# Tuning a minibinder against a bacterial UPF0102 protein

The starting design is an 85-residue minibinder that lays its third strand alongside a strand of its target, the bacterial UPF0102 protein SAMN05660206_108129. All structures and outcomes here are computed: plausible, but untested by experiment.

Target: MATHLQLGQFGEQEAKRYLEAQAYQILATNWRYKHWEVDIIAKDADILVFVEVKIRTSTAFGEPFSFVDERKQRNLIKAAEAYLRINGHEGDIRFDIVSIHVQNNKEANVQLIKDAFWSN

Starting design: MRRYPPGTRAPARVFLYVSDPGFAILYTRYEIGGETRQYVGPMPIPPRPLTDAEIEALFAEAARRAEARTGIRLTVLETRPRARR

Predicted structure:
Amino acid sequence: MATHLQLGQFGEQEAKRYLEAQAYQILATNWRYKHWEVDIIAKDADILVFVEVKIRTSTAFGEPFSFVDERKQRNLIKAAEAYLRINGHEGDIRFDIVSIHVQNNKEANVQLIKDAFWSN
Amino acid sequence: MRRYPPGTRAPARVFLYVSDPGFAILYTRYEIGGETRQYVGPMPIPPRPLTDAEIEALFAEAARRAEARTGIRLTVLETRPRARR
Repeated sequence: MATHLQLGQFGEQEAKRYLEAQAYQILATNWRYKHWEVDIIAKDADILVFVEVKIRTSTAFGEPFSFVDERKQRNLIKAAEAYLRINGHEGDIRFDIVSIHVQNNKEANVQLIKDAFWSN
Repeated sequence: MRRYPPGTRAPARVFLYVSDPGFAILYTRYEIGGETRQYVGPMPIPPRPLTDAEIEALFAEAARRAEARTGIRLTVLETRPRARR
């Protein structure tokens, strides 16, 4: 089985490939500034998208693959706001989740959830 | 870039998020062409609690900025401070 670090790198690479196949333009991966982090920053046409990558290797059940707890949501939103301030962006934005379920170390089931943070 | 006929209207909701003293982020969510879009316009604010009138002015300005940039006339159906999003 792959190490935790190897799984993280695999998942992020798979997410990037998947988003490119969906015609996203990748602007940054593993964007870091001070204590803020964003897994992937991309463009979907004219929309600036901040992407959280979730990687799971377990068959355990219990939570939807699209779930991101409120603390993680808030942290990603703050990181996005830092990015917007640094780059002077004003315009349409979105938060997406790429959920990757890795099976047998080499197979991945990838799901993209657009606009994942807004329910209701 | 998607373009809409002049005079296109869309329903919208505006959400306020204060991330730091003196700085607000306003999210204008609007529905157009079967899509939900979210326009963001950060604004400096006084580094103190805002009055109700000041908050209403921020919502109006956020809507005006979104209209200017998109060319869409927004019908604001709801405004709210964002508490948990």

Binder Gln38 and Val40 form backbone hydrogen bonds with target Ile93 and Gly91. The binder's sheet also meets Glu81 and Arg85 on a target helix and Trp118 near the target's end, while its own helix reaches target Glu90 in a loop. Mutations always refer to the binder, and each round starts from, and is compared with, the best design so far.

## 1. What does Gln38Phe/Arg85Leu do?

Besides pairing with target Ile93, Gln38 hydrogen-bonds to Trp118. The binder's last residue, Arg85, grazes target Arg74, Ile77 and Phe117. The modelled interaction gets weaker, and the binder cannot be placed reliably. Phenylalanine may disturb a polar contact at the paired strands, though neither mutation is isolated.

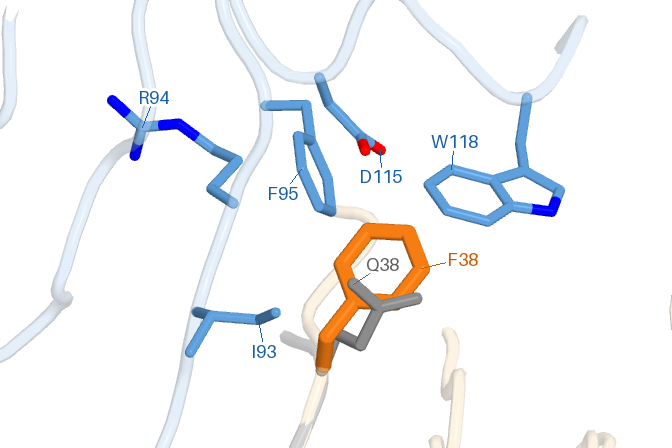
Gln38Phe near target Ile93 and Trp118, with the old side chain gray, the new one orange and target residues blue. Each close-up shows one of several predicted models, with close polar atoms joined by dashes; the discussion ignores those that don't recur across predictions.

## 2. Does Arg84Val matter?

Binder Arg84 sits in a loop with no lasting target contact. The modelled interaction hardly changes, and valine makes no lasting contact either.

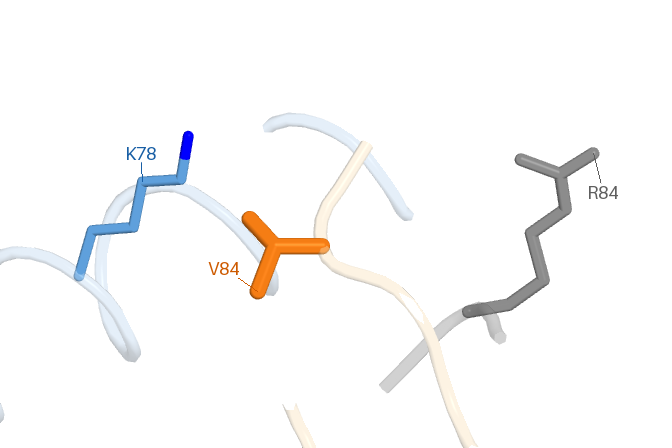
Arg84Val near target Lys78, with the old binder overlaid on the new pose.

## 3. How does Val40Lys/Gly41His fare?

In the pairing strand, Val40 rests against target Ile93 and Gly41 brushes Glu90. The pair is computed to be unfavorable, leaving the binder's position uncertain. Charged lysine may be a poor neighbor for isoleucine, or histidine may be too bulky.

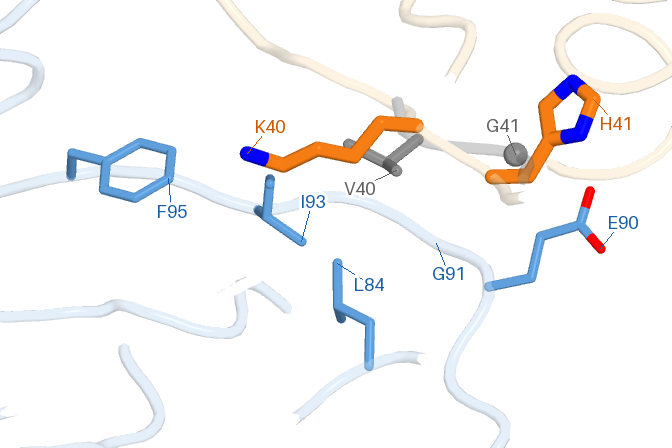
Val40Lys/Gly41His overlaid on the earlier pose, near target Glu90, Gly91 and Ile93.

## 4. What about Gly41Ser alone?

Gly41 has no side chain to offer target Glu90. With serine, the modelled interaction gets much stronger, and the mutation is kept. Ser41 hydrogen-bonds to Glu90 and probably steadies the strand better than flexible glycine. Elsewhere, binder Tyr27 and Gln38 pick up target Ser119, contacts with Trp118 shift, and binder Arg29 loses its salt bridge to Asp115.

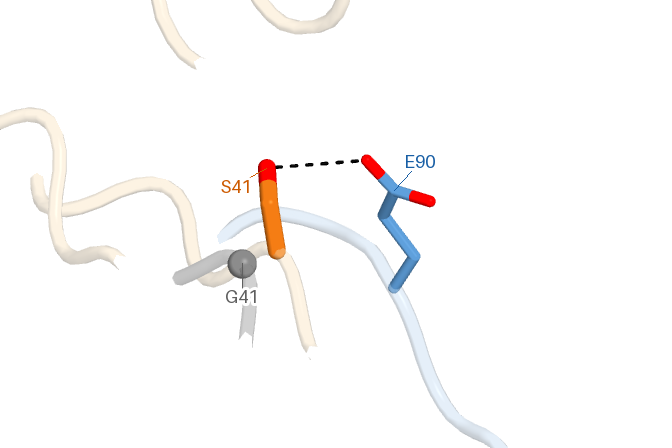
Gly41Ser beside target Glu90.

## 5. What follows from Arg85His?

Binder Arg85 now forms a salt bridge with target Glu81. The swap is computed to be neutral and is not kept. Histidine only skims the target helix, suggesting that this bridge contributes little.

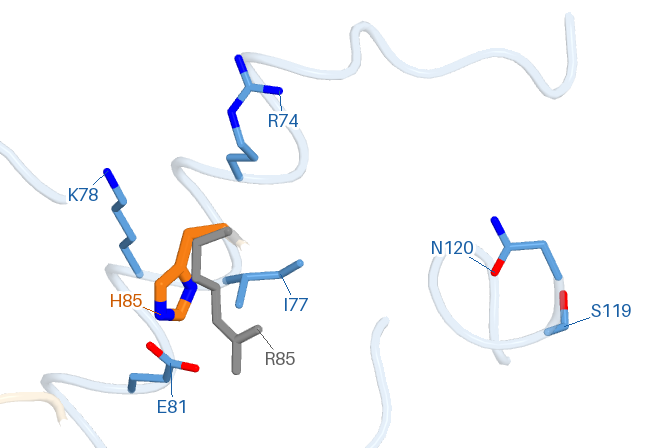
Arg85His near target Arg74, Ile77, Lys78 and Glu81.

## 6. What does Phe23Ser/Arg69Glu change?

Phe23, in the second strand, lies against target Arg85, while Arg69 in the binder's helix just reaches Glu90. The modelled interaction gets much weaker, with no dependable placement. Losing the aromatic surface, bringing a negative charge toward Glu90, or both could be responsible.

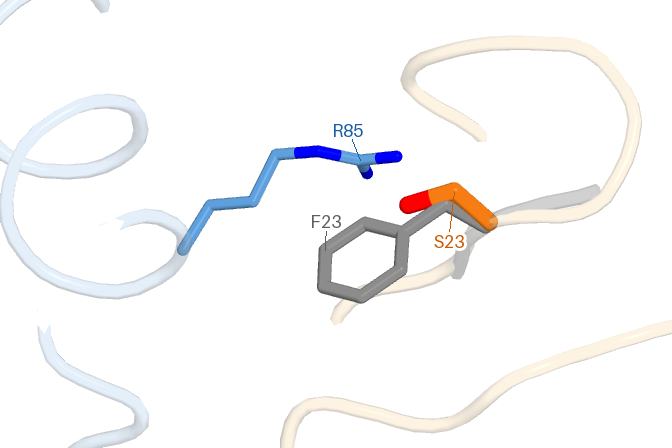
Phe23Ser overlaid on the earlier pose, beside target Arg85.

## 7. How does Ser19Ile compare?

Ser19, in the first strand, makes glancing contact with target Arg85. Isoleucine is computed to be favorable and carries forward. It only grazes target Glu81, which binder Tyr17 stops touching, so contacts explain little. Isoleucine's preference for strands may help.

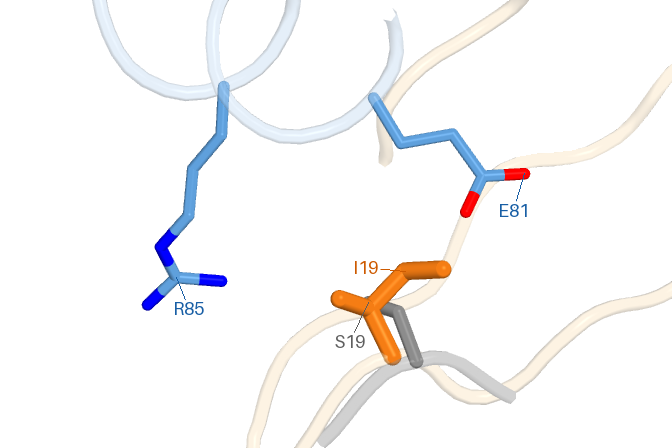
Ser19Ile near target Glu81 and Arg85.

## 8. What does Arg85His do in this setting?

Binder Arg85 still pairs with target Glu81. Again the modelled interaction holds level, and arginine stays. This time histidine hydrogen-bonds to Glu81 and touches target Ile77 and Ser119, perhaps an even trade.

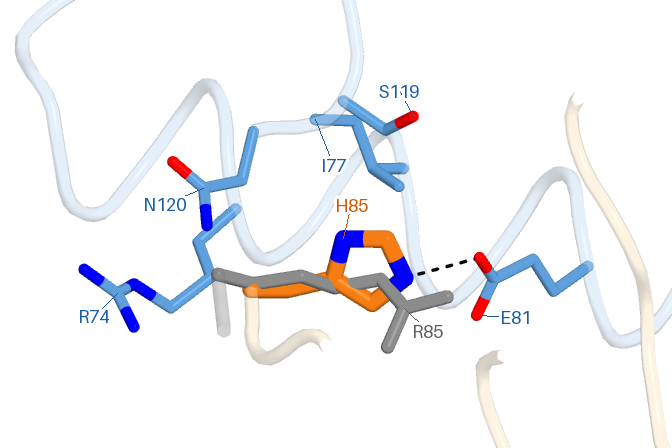
Arg85His near target Ile77, Glu81 and Ser119.

## 9. Does Arg84Leu make a difference?

Binder Arg84 lightly touches target Asn120. Leucine is computed to be neutral and is set aside. It finds no regular partner, and there was probably little to lose.

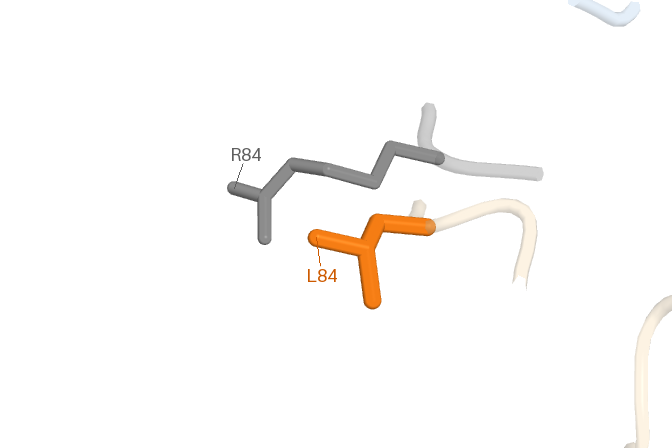
Arg84Leu, with no target residue close enough to draw.

## 10. What comes of Gly22Asp/Arg82Ile?

Neither Gly22, in a loop, nor Arg82, in the fifth strand, now contacts the target consistently. The modelled interaction gets stronger, and both mutations stay. Asp22 forms a salt bridge with target Arg85, Ile82 finds no steady partner, and binder Arg85 settles against target Lys78 and Glu81. A polar group near the target's arginine may help, but the credit cannot be divided.

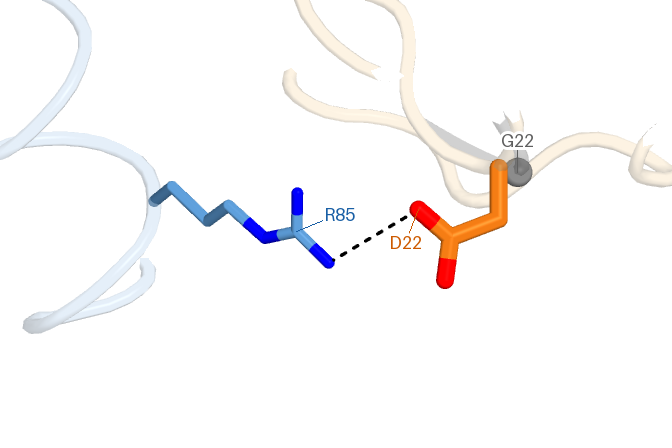
Gly22Asp beside target Arg85.

## 11. How does Asp20Glu/Tyr39Asn fare?

Asp20, in the first strand, forms a salt bridge with target Arg85, and Tyr39 in the pairing strand covers Glu90 and Gly91. This combination is computed to be unfavorable. Glu20 touches the arginine without the bridge, and Asn39 retains only Gly91. The acid's length, the ring's breadth or both probably matter.

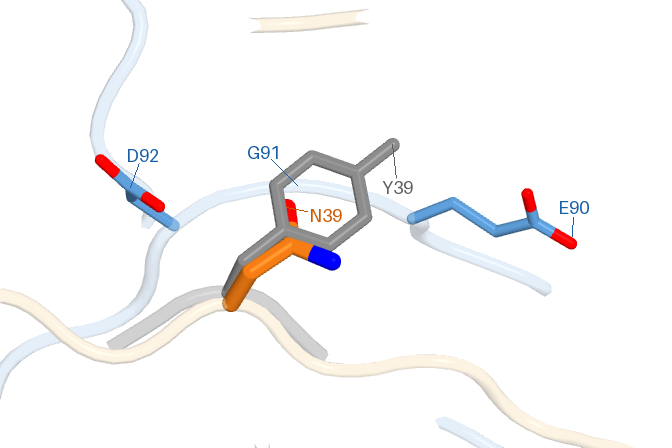
Tyr39Asn near target Glu90, Gly91 and Asp92.

## 12. What happens with Tyr30His/Pro42Arg?

Tyr30, in the second strand, hydrogen-bonds to target Asp92, while Pro42, in the third, nestles against His89 and Glu90. The modelled interaction becomes far weaker, and no clear arrangement emerges. Histidine may fall short of Asp92, or arginine may crowd the target's loop.

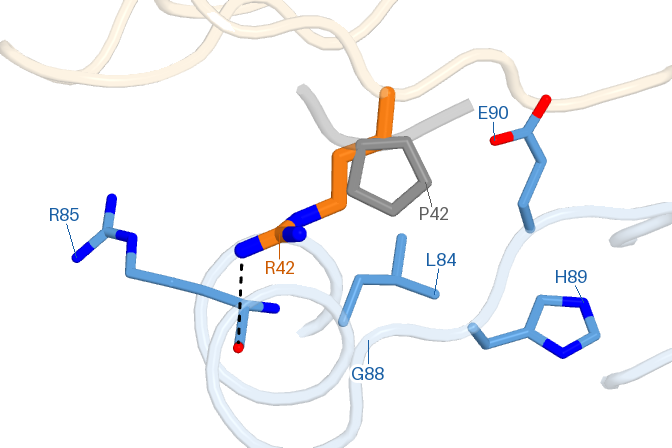
Pro42Arg near target Gly88, His89 and Glu90.

## 13. What does Tyr17Ala/Ala66Phe do?

Tyr17, in the first strand, now leans on target Asn120, while Ala66 in the binder's helix has no steady target contact. Together the mutations are computed to be favorable and join the best design so far. Ala17 just brushes target Glu81, and Phe66 stays off the target.

Binder Tyr39, Pro42 and Arg69 gain contacts with target Asp92, Gly88 and Glu90 respectively, while binder Arg85 loses packing against the target helix. The effect may be indirect, through repacking within the binder.

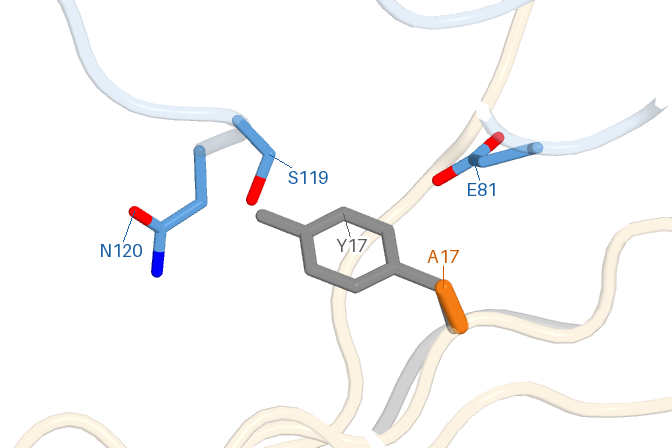
Tyr17Ala near target Glu81, Ser119 and Asn120.

## 14. How does Ile19Val/Asp22Asn compare?

Ile19 rests on target Glu81, and Asp22 pairs with target Arg85. The modelled interaction is about as strong as before, so neither mutation is kept. Valine preserves its contact, while asparagine loses the salt bridge, suggesting that charge at position 22 is not essential.

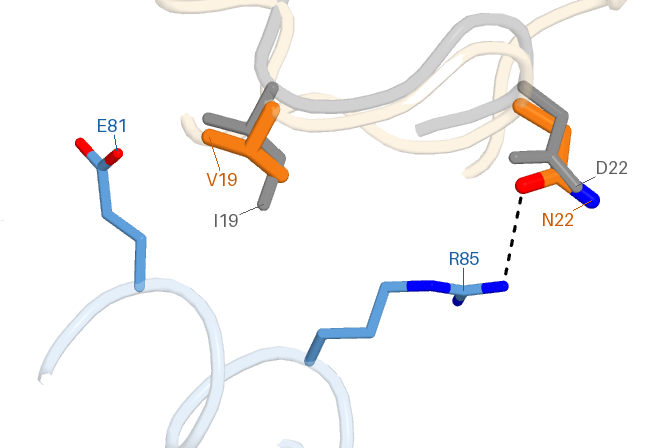
Ile19Val/Asp22Asn near target Glu81 and Arg85.

## 15. What about Arg85Glu?

Binder Arg85 has a backbone hydrogen bond to target Lys78. Reversing the charge is computed to make little difference, and arginine remains. Glutamate keeps the bond, which presumably needs no particular side chain.

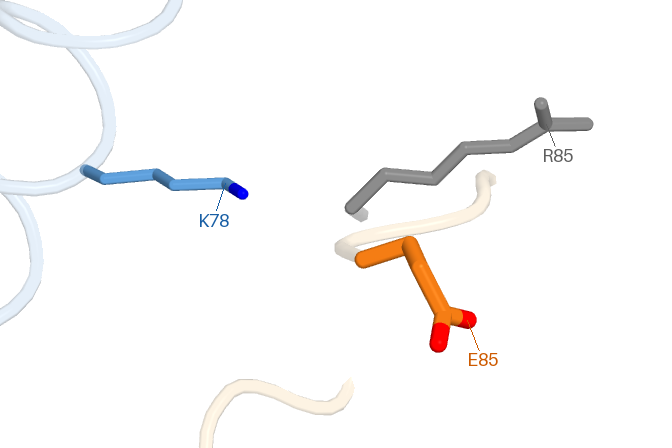
Arg85Glu beside target Lys78.

## 16. What follows from Phe15Arg/Ile25Tyr?

In the binder's sheet, Phe15 touches target Asn120 and Ile25 meets Glu81 and Leu84. The modelled interaction stays much the same, and the pair is dropped. Both new residues retain those contacts, and Tyr25 hydrogen-bonds to the backbone of target Arg85. Binder Arg85 also gains a salt bridge to Glu81, but losses, including binder Asp22's bridge, may offset these additions.

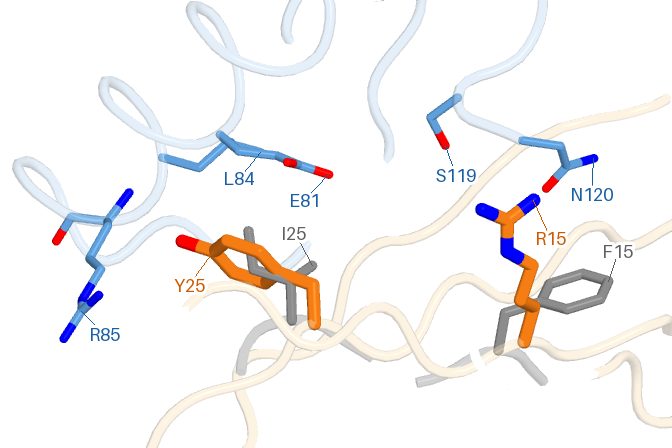
Phe15Arg/Ile25Tyr near target Glu81, Leu84, Arg85 and Asn120.

## 17. What does Ala17Gly/Tyr39Glu change?

Ala17 grazes target Glu81, while Tyr39 spans Glu90, Gly91 and Asp92. The pair is computed to be strongly unfavorable, with no trustworthy placement. Glutamate may be repelled by the target's acids, and glycine may loosen the binder's sheet.

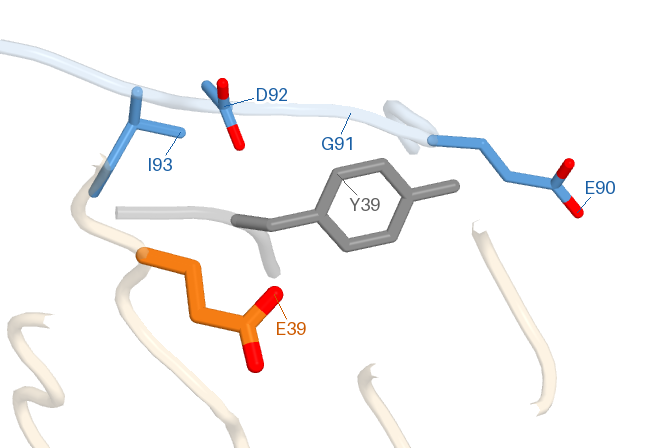
Tyr39Glu near target Glu90, Gly91, Asp92 and Ile93.

## What the predictions favor

The best design overall comes from round 13 and carries Tyr17Ala/Ser19Ile/Gly22Asp/Gly41Ser/Ala66Phe/Arg82Ile. Its modelled interaction is much stronger than the starting design's, and its interface is predicted with confidence.

Final design: MRRYPPGTRAPARVFLAVIDPDFAILYTRYEIGGETRQYVSPMPIPPRPLTDAEIEALFAEAARRFEARTGIRLTVLETRPIARR

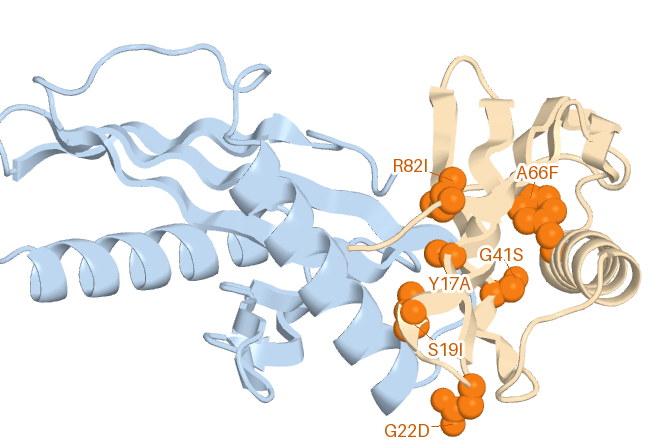
The final complex, with the target pale blue, the binder pale orange and side chains that differ from the start as orange spheres.

The predictions favor a binder strand paired with target Gly91 and Ile93 through Val40 and Gln38. Around target Glu90 and Asp92, they favor a small hydrogen-bond donor at binder position 41, the clearest single gain. Paired mutations give less direct support for a broad ring at 39, compact residues at 40 and 42, and tyrosine at 30, with binder Arg65 and Arg69 supplying positive charge nearby.

At the target helix, the favored design meets Arg85 with aspartate at binder position 20 and an aromatic ring at 23, and covers Glu81 with branched side chains at 19 and 25 and a hydrogen bond from Tyr27. Binder positions 84 and 85 tolerate every single substitution tried.

The predictions argue against acids facing target Glu90 and Asp92, bulky replacements along the pairing strand, and loss of the rings at binder positions 23 and 39, although each warning rests on mutations made in pairs.